# Design review: a minibinder for a Microgenomates toxin

The target was a toxin from the Microgenomates group, or possibly one domain of it.

Target sequence: MVFKFKYNVSFDSDKNTLLKETRGMSFEDLLDLVYNGKVLDNIEHNNLKKHPNQSVLIIKTTGYVYAMPYVIDDKKKMIFLKTAYPSHNLTKKYAKNNTG

Starting binder sequence: DEEEEEEELTFFIDQFKDFKEFMKPAKSLAKRKRNNSSKRKRIKKTIKKMVNDFLEQQKNRIKSLKDEDDGVSDEMEKIYKEFEKALKKLLKQ

Computed backbone of the complex, before any changes:
């Protein structure tokens, strides 16, 4: 699906380096996938309206499905990418649903 | 509602499992002999920050569920403490 962040996006450069060195996948790579319509889901925690800025993007890659937690800071008008990690469980879940 | 609570609990457990599996190779990267002392220290600090941020996010989710007086939040707290201990142990290795 097409997804667009509400504000400018920021992330920790050291986390980005670690992600690249661990998996060959950067926040920039994941953002490019997001902007090219590779978002499978945007999970806002159900029944968590008191904490509406706690969300997880589910992103399809050529390999694993990635979970990318992010925070919306309306005061700073910024989106902070907290981390990203591949998910075996989500890869299995969305592989079944993608097979039409 | 028991089915919905079970699905939410399963997703919660799976998030911890997936994150923990991701942290293992990140920790191995910190121990590579070709890294100098400064790079090893920076990688370990970054891993600690990633773990702490992940734990904070899960704790905030549990707090939200407790405000709704949801019985699943007690089980999530038990799981959180178990995974918190495992992740903190991984940081010390």
């Amino acid at each position: 699906m097409v997804f667009k962040f509400k504000y400018n996006v920021s992330f920790d450069s050291d986390k980005n380096t670690l992600l690249k060195e661990t998996r060959g996948m950067s926040f920039e790579d994941l953002l490019d996938l997001v902007y090219n319509g590779k978002v499978l889901d945007n999970i806002e925690h159900n029944n968590l309206k008191k904490h509406p800025n706690q969300s997880v993007l589910i992103i399809k890659t050529t390999g694993y499905v990635y979970a990318m937690p992010y925070v919306i800071d309306d005061k700073k008008k910024m989106i902070f990418l907290k981390t990203a990690y591949p998910s075996h469980n989500l890869t299995k879940k969305y592989a079944k649903n993608n097979t039409g | 509602d028991e089915e919905e609570e079970e699905e939410e609990l399963t997703f919660f457990i799976d998030q911890f499992k997936d994150f923990k599996e991701f942290m293992k190779p990140a920790k191995s990267l910190a121990k590579r002999k070709r890294n100098n002392s400064s790079k090893r220290k920076r990688i370990k600090k970054t891993i600690k920050k990633m773990v702490n941020d992940f734990l904070e996010q899960q704790k905030n989710r549990i707090k939200s569920l407790k405000d709704e007086d949801d019985g699943v939040s007690d089980e999530m707290e038990k799981i959180y403490k178990e995974f918190e201990k495992a992740l903190k142990k991984l940081l010390k290795q």

All structures and effects described here were predicted by modelling and have not been verified by experiment.

## K20H + R61Y

Binder K20, in helix 1, had no stable target contact, while R61, in helix 2, lay against the target's loop residue H45. Incorporating K20H + R61Y was predicted to boost affinity, and this candidate became the baseline. H20 stayed out of contact, Y61 kept target H45, and binder Q57 gained packing and a backbone hydrogen bond with target Q54. An aromatic ring may suit the histidine, though neither mutation was tested alone.

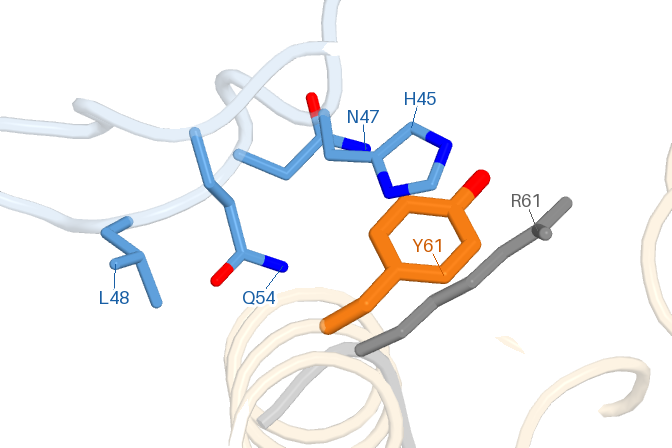
R61Y near target H45 and Q54, with the old side chain gray, the new one orange and target residues blue. Throughout, dashed lines are the polar contacts of just the one model drawn; the discussion ignores those that don't recur across predictions.

## Q15R + Y61F

Binder Q15, in helix 1, hydrogen-bonded to target Y85, and Y61 rested on target H45. The predicted effect of Q15R + Y61F on binding was detrimental. F61 preserved its contact, but R15 only grazed target H45 and Y85. Arginine may have fitted poorly, although the missing tyrosine hydroxyl could also have mattered.

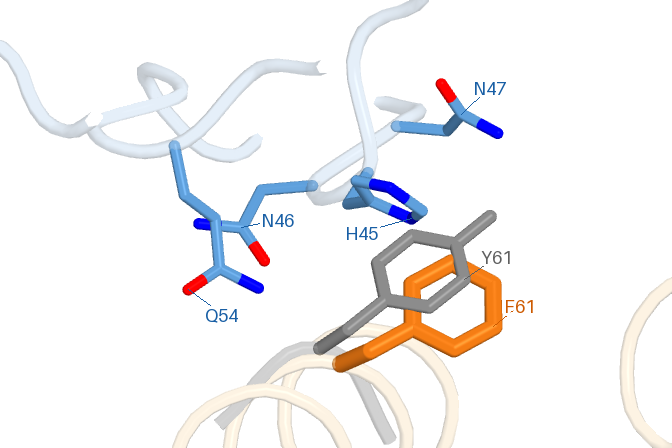
Y61F beside target H45, N46, N47 and Q54.

## D18R + K39E

Binder D18 lay against target Y85 and S87, hydrogen-bonding to S87 and the H88 backbone. K39, in helix 2, formed a salt bridge with target E21. Binding was modelled for D18R + K39E, which hurt it severely. No reliable bound arrangement emerged. Either charge reversal could have been responsible: arginine cannot accept hydrogen bonds as aspartate does, and glutamate would repel target E21.

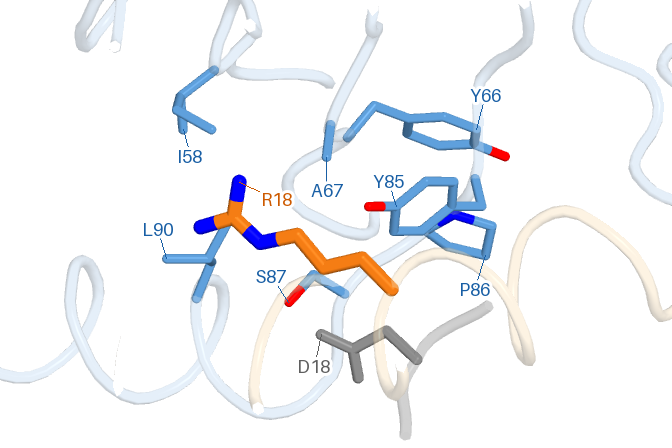
D18R laid onto the earlier design's pose, near target Y85, P86 and S87.

## F22Y + K39L

Binder F22 nestled among target L19, T22, R23, Y85 and P86, and K39 paired with target E21. Incorporating F22Y + K39L was predicted to reduce affinity sharply. Y22 hydrogen-bonded to target T22 but left P86, L39 lost contact altogether, and binder Q57 lost its backbone hydrogen bond. The missing salt bridge, a hydroxyl in a partly nonpolar pocket, or both may have been to blame.

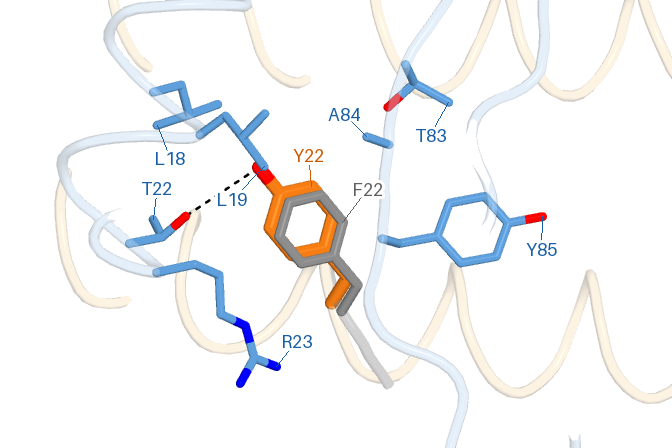
F22Y among target L19, T22, R23 and Y85.

## D53T

Binder D53, in helix 2, formed salt bridges with target K15 and K82. The computed effect of D53T on binding was strongly detrimental. T53 held neither lysine and the binder shifted, gaining polar contacts with target E21 and R23 but losing others at I43, Y85 and H88. The negative charge had probably anchored helix 2.

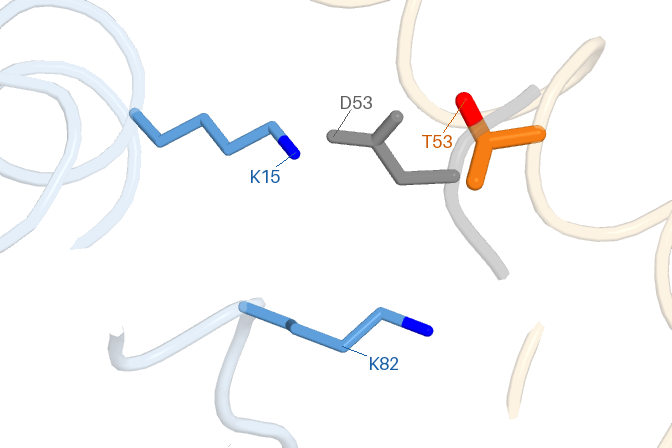
D53T with target K15 and K82.

## F19I

Binder F19, in helix 1, leaned against target Y85. Binding was modelled for F19I, which hurt it badly. The complex could no longer be placed with confidence. Isoleucine is also hydrophobic, so the site probably depended on the reach and flat face of the ring.

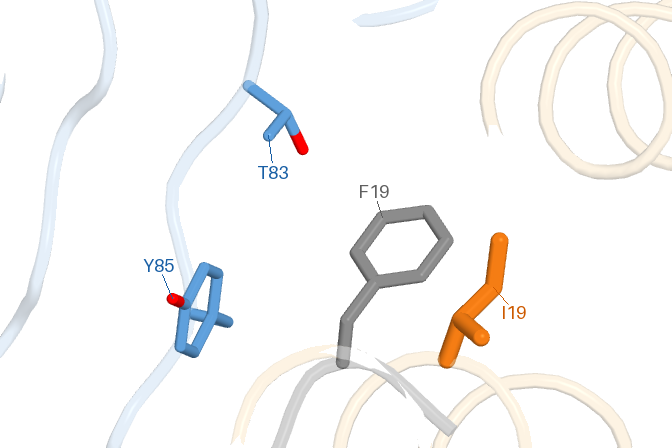
F19I next to target T83 and Y85.

## Y61D + D67S

Binder Y61 contacted target H45, while D67, also in helix 2, only brushed target K49. Incorporating Y61D + D67S was predicted to reduce affinity greatly. The model found no dependable binding mode. Replacing a broad ring with a short, charged side chain seemed the likelier cause, but D67S could not be excluded.

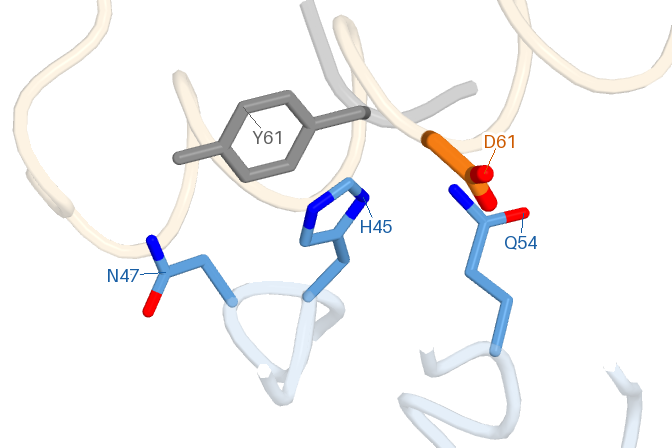
Y61D laid onto the earlier design's pose, near target H45, N47 and Q54.

## Q15T

Binder Q15 supplied a hydrogen bond to target Y85. The predicted effect of Q15T on binding was detrimental. T15 hardly reached that tyrosine, binder F22 left target T22, and binder Q57 lost its backbone hydrogen bond. Glutamine's length and neutral amide may have fitted better than either threonine or arginine.

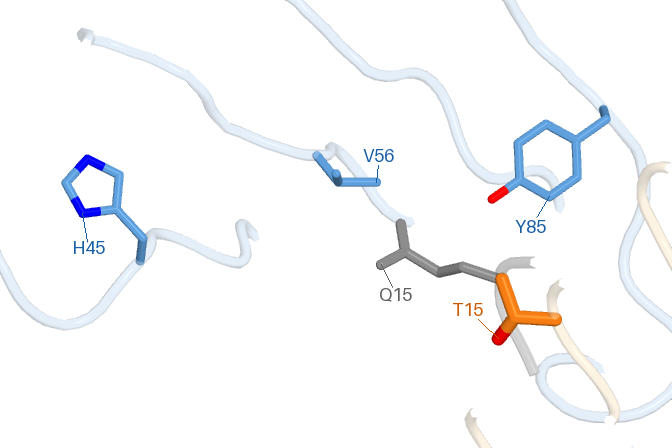
Q15T near target H45, V56 and Y85.

## D53L + E68P

Binder D53 bridged target K15 and K82, whereas E68, in helix 2, had no lasting target contact. Binding was modelled for D53L + E68P, which hurt it severely. No trustworthy complex resulted. As with D53T, removing the charge may have been enough, though proline could also have disrupted the helix.

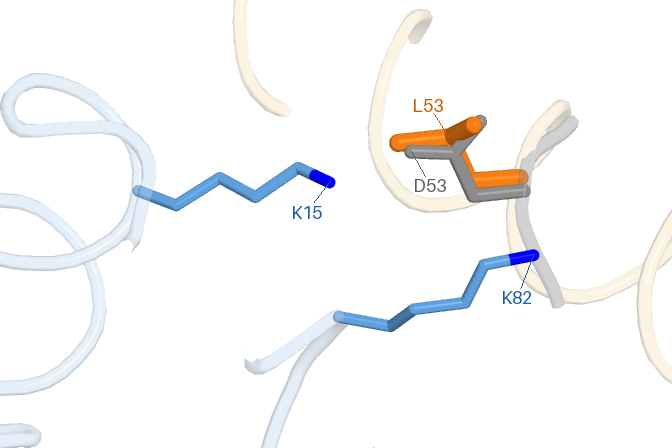
D53L with target K15 and K82.

## N60Q

Binder N60, in helix 2, lightly touched target Q54. Incorporating N60Q was predicted to reduce affinity. Q60 only skimmed target H51 and Q54, while binder D53 lost its salt bridge to target K82 and binder Q57 its backbone hydrogen bond. The longer side chain may have nudged the helix out of position.

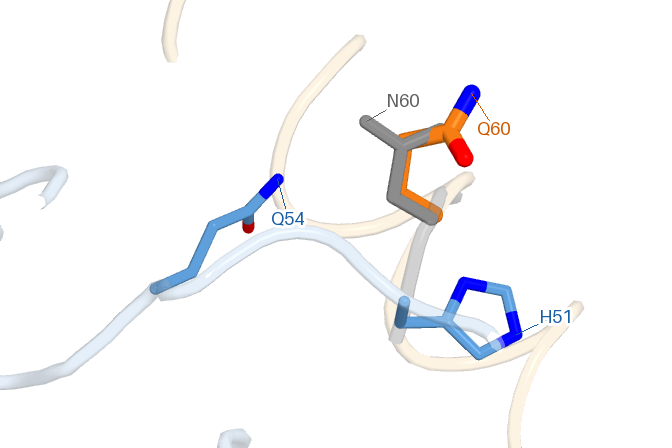
N60Q beside target H51 and Q54.

## A26N + I62V

Binder A26, in helix 1, sat against target L18, and I62, in helix 2, had no stable target contact. The computed effect of A26N + I62V on binding was strongly detrimental. The binder's placement became uncertain. A larger, polar asparagine may have clashed with the leucine, or valine may have weakened the binder's own fold.

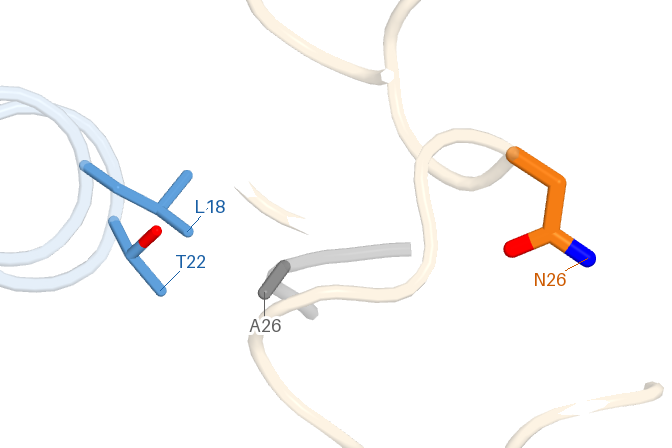
A26N laid onto the earlier design's pose, near target L18 and T22.

## F22M + Q57L

Binder F22 occupied the pocket around target L19 and Y85. Q57, in helix 2, touched target Q54 and K82, with a backbone hydrogen bond to Q54. Binding was modelled for F22M + Q57L, which helped it, making this candidate the baseline.

M22 retained target L19 and Y85, while L57 kept the glutamine's contacts and added target P69. Binder F19 reached target T83 and M50 reached target L19, although the hydrogen bond to target H88 and salt bridge to target D12 disappeared. Flexible methionine and nonpolar leucine may have allowed closer packing, but their contributions were not separated.

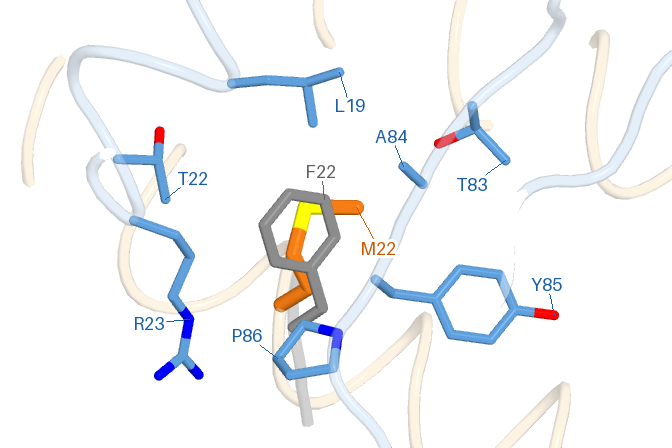
F22M among target L19, T22, R23 and Y85.

## F11Q + V72L

Binder F11, in helix 1, covered the target's strand residues I43 and V56, while V72, in helix 3, had no persistent target contact. Incorporating F11Q + V72L was predicted to leave affinity about the same, so the baseline stayed. Neither new residue engaged the target, and binder Q15 lost its hydrogen bond. That bond and the F11 contacts apparently contributed little here.

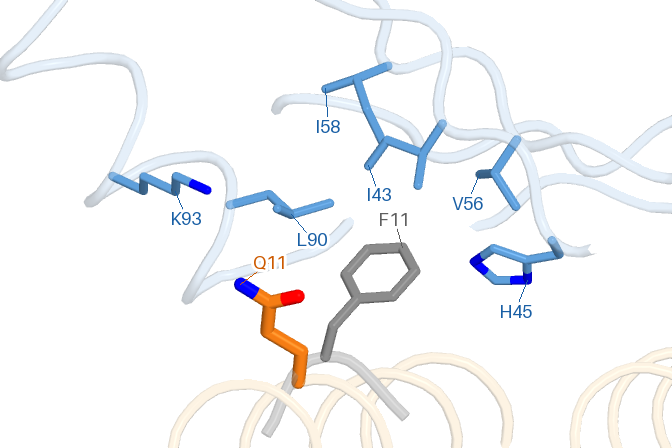
F11Q near target I43, H45 and V56.

## P25E

Binder P25, within helix 1, touched target T22. The predicted effect of P25E on binding was favorable, and it joined the baseline. E25 lay along target R23 and formed a salt bridge with it. Binder M22 gained target T22 and R23, and binder I43 gained target L18, while binder R42 lost packing against target D14. Charge pairing probably helped, and removing proline may have steadied the helix.

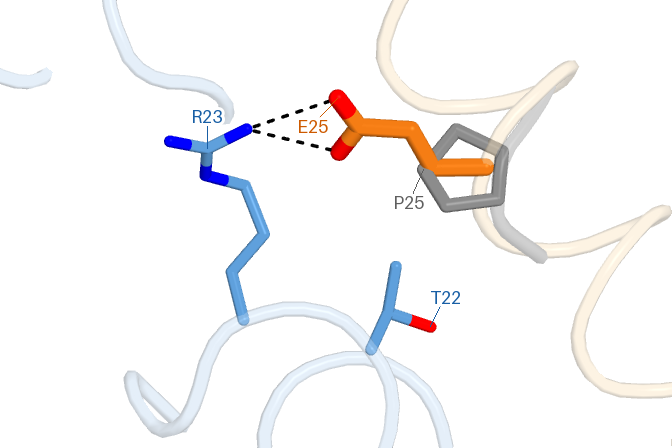
P25E beside target T22 and R23.

## L57S

Binder L57 lay against target Q54 and K82, with a backbone hydrogen bond to Q54. Binding was modelled for L57S, which hurt it. S57 made only glancing contact, and binder M22 lost target T22 and R23. Serine was probably too small to fill the space that leucine and glutamine had occupied.

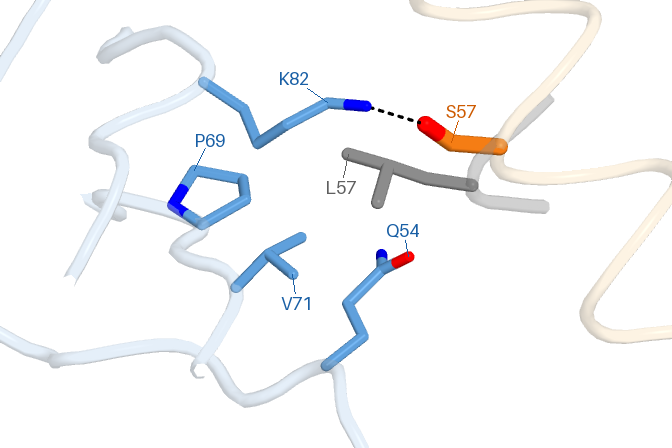
L57S near target Q54, P69, V71 and K82.

## F11R + R32K

Binder F11 now rested on target I43 and H45, while R32, in helix 1, had no stable target contact. Incorporating F11R + R32K was predicted to leave affinity essentially unaltered, and neither was kept. R11 grazed target I43, K32 stayed clear, and binder Q15 lost its hydrogen bond. Both positions seemed peripheral.

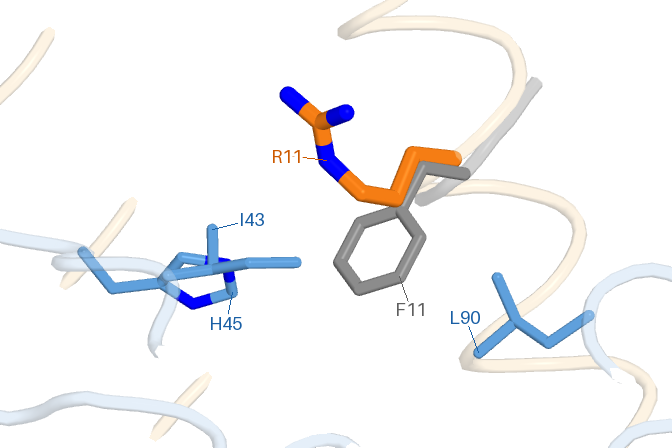
F11R near target I43, H45 and L90.

## F11R

This candidate changed only binder F11, the ring against target I43 and H45. The computed effect of F11R on binding was neutral, and it was not carried forward. The same contact changes recurred, suggesting that R32K had masked neither a gain nor a loss.

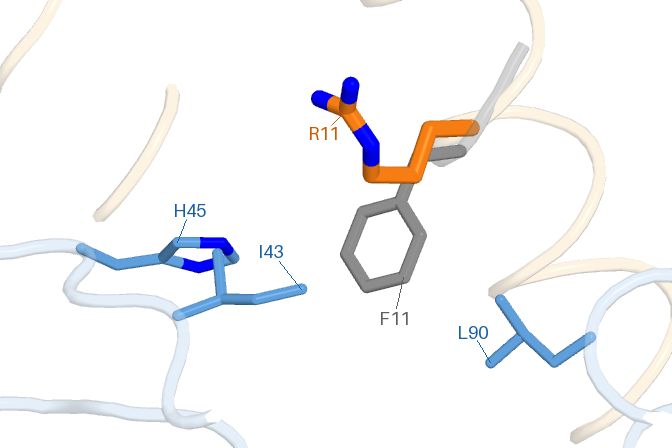
F11R with target I43, H45 and L90.

## K33F

Binder K33, in helix 1, made no lasting target contact. Binding was modelled for K33F, which neither helped nor hurt it appreciably, leaving the baseline in place. F33 also stayed clear, so the ring presumably had no target surface to bury.

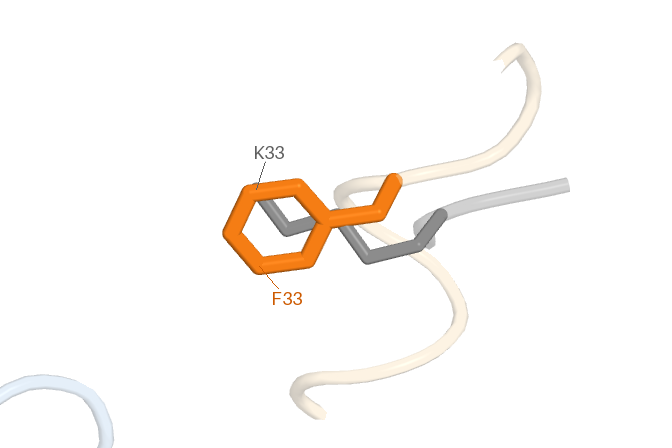
K33F, with no target residue close enough to be drawn.

## K49D

Binder K49, in helix 2, touched target D12 and K15 and formed a salt bridge with D12. Incorporating K49D was predicted to leave affinity about the same, and it was not kept. D49 only brushed target K15, while binder R42 regained packing against target D14 and binder D67 hydrogen-bonded to target H51. The salt bridge was probably dispensable, or these gains offset its loss.

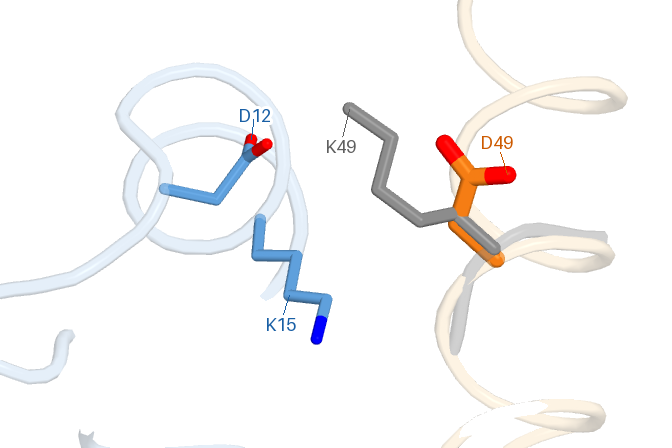
K49D beside target D12 and K15.

## The final design and what the target wants

The best design carried K20H + F22M + P25E + Q57L + R61Y. Its interface was modelled with confidence, and it was predicted to bind far better than the starting binder.

Final binder sequence: DEEEEEEELTFFIDQFKDFHEMMKEAKSLAKRKRNNSSKRKRIKKTIKKMVNDFLELQKNYIKSLKDEDDGVSDEMEKIYKEFEKALKKLLKQ

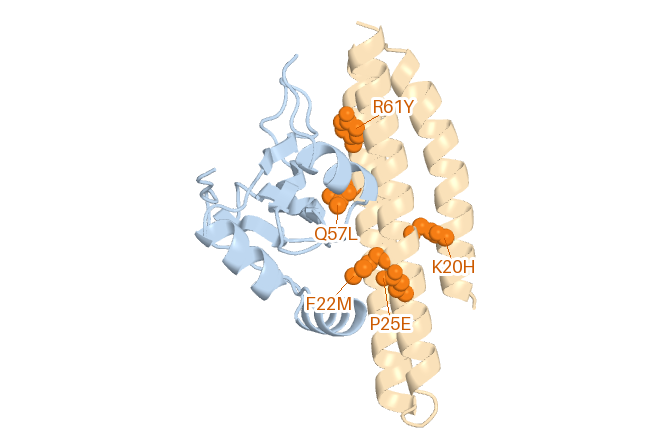
The final complex, with the target pale blue, the binder pale orange and side chains that differ from the start as orange spheres.

The predictions favored an interface carried by helices 1 and 2. The clearest needs, each supported by a single mutation, were an aromatic ring at binder position 19 against target Y85, an acid at 53 facing target K15 and K82, and glutamate at 25 for target R23. Binder position 57 needed enough bulk to meet target Q54 and K82, as leucine provided. Glutamine at 15 and asparagine at 60 were best left alone.

Evidence from paired mutations was less certain. On the binder, it favored methionine at 22 against target L19 and Y85, tyrosine at 61 against target H45, aspartate at 18 for target S87, alanine at 26 against target L18, and lysine at 39 for target E21.

Binder positions 11, 32, 33, 49 and 72 tolerated the changes tried, with no predicted gain. The predictions argued most strongly against removing the charge at 53 or the ring at 19 and, more tentatively, against reversing the charge at 18, losing it at 39, or adding polar bulk at 22 or 26.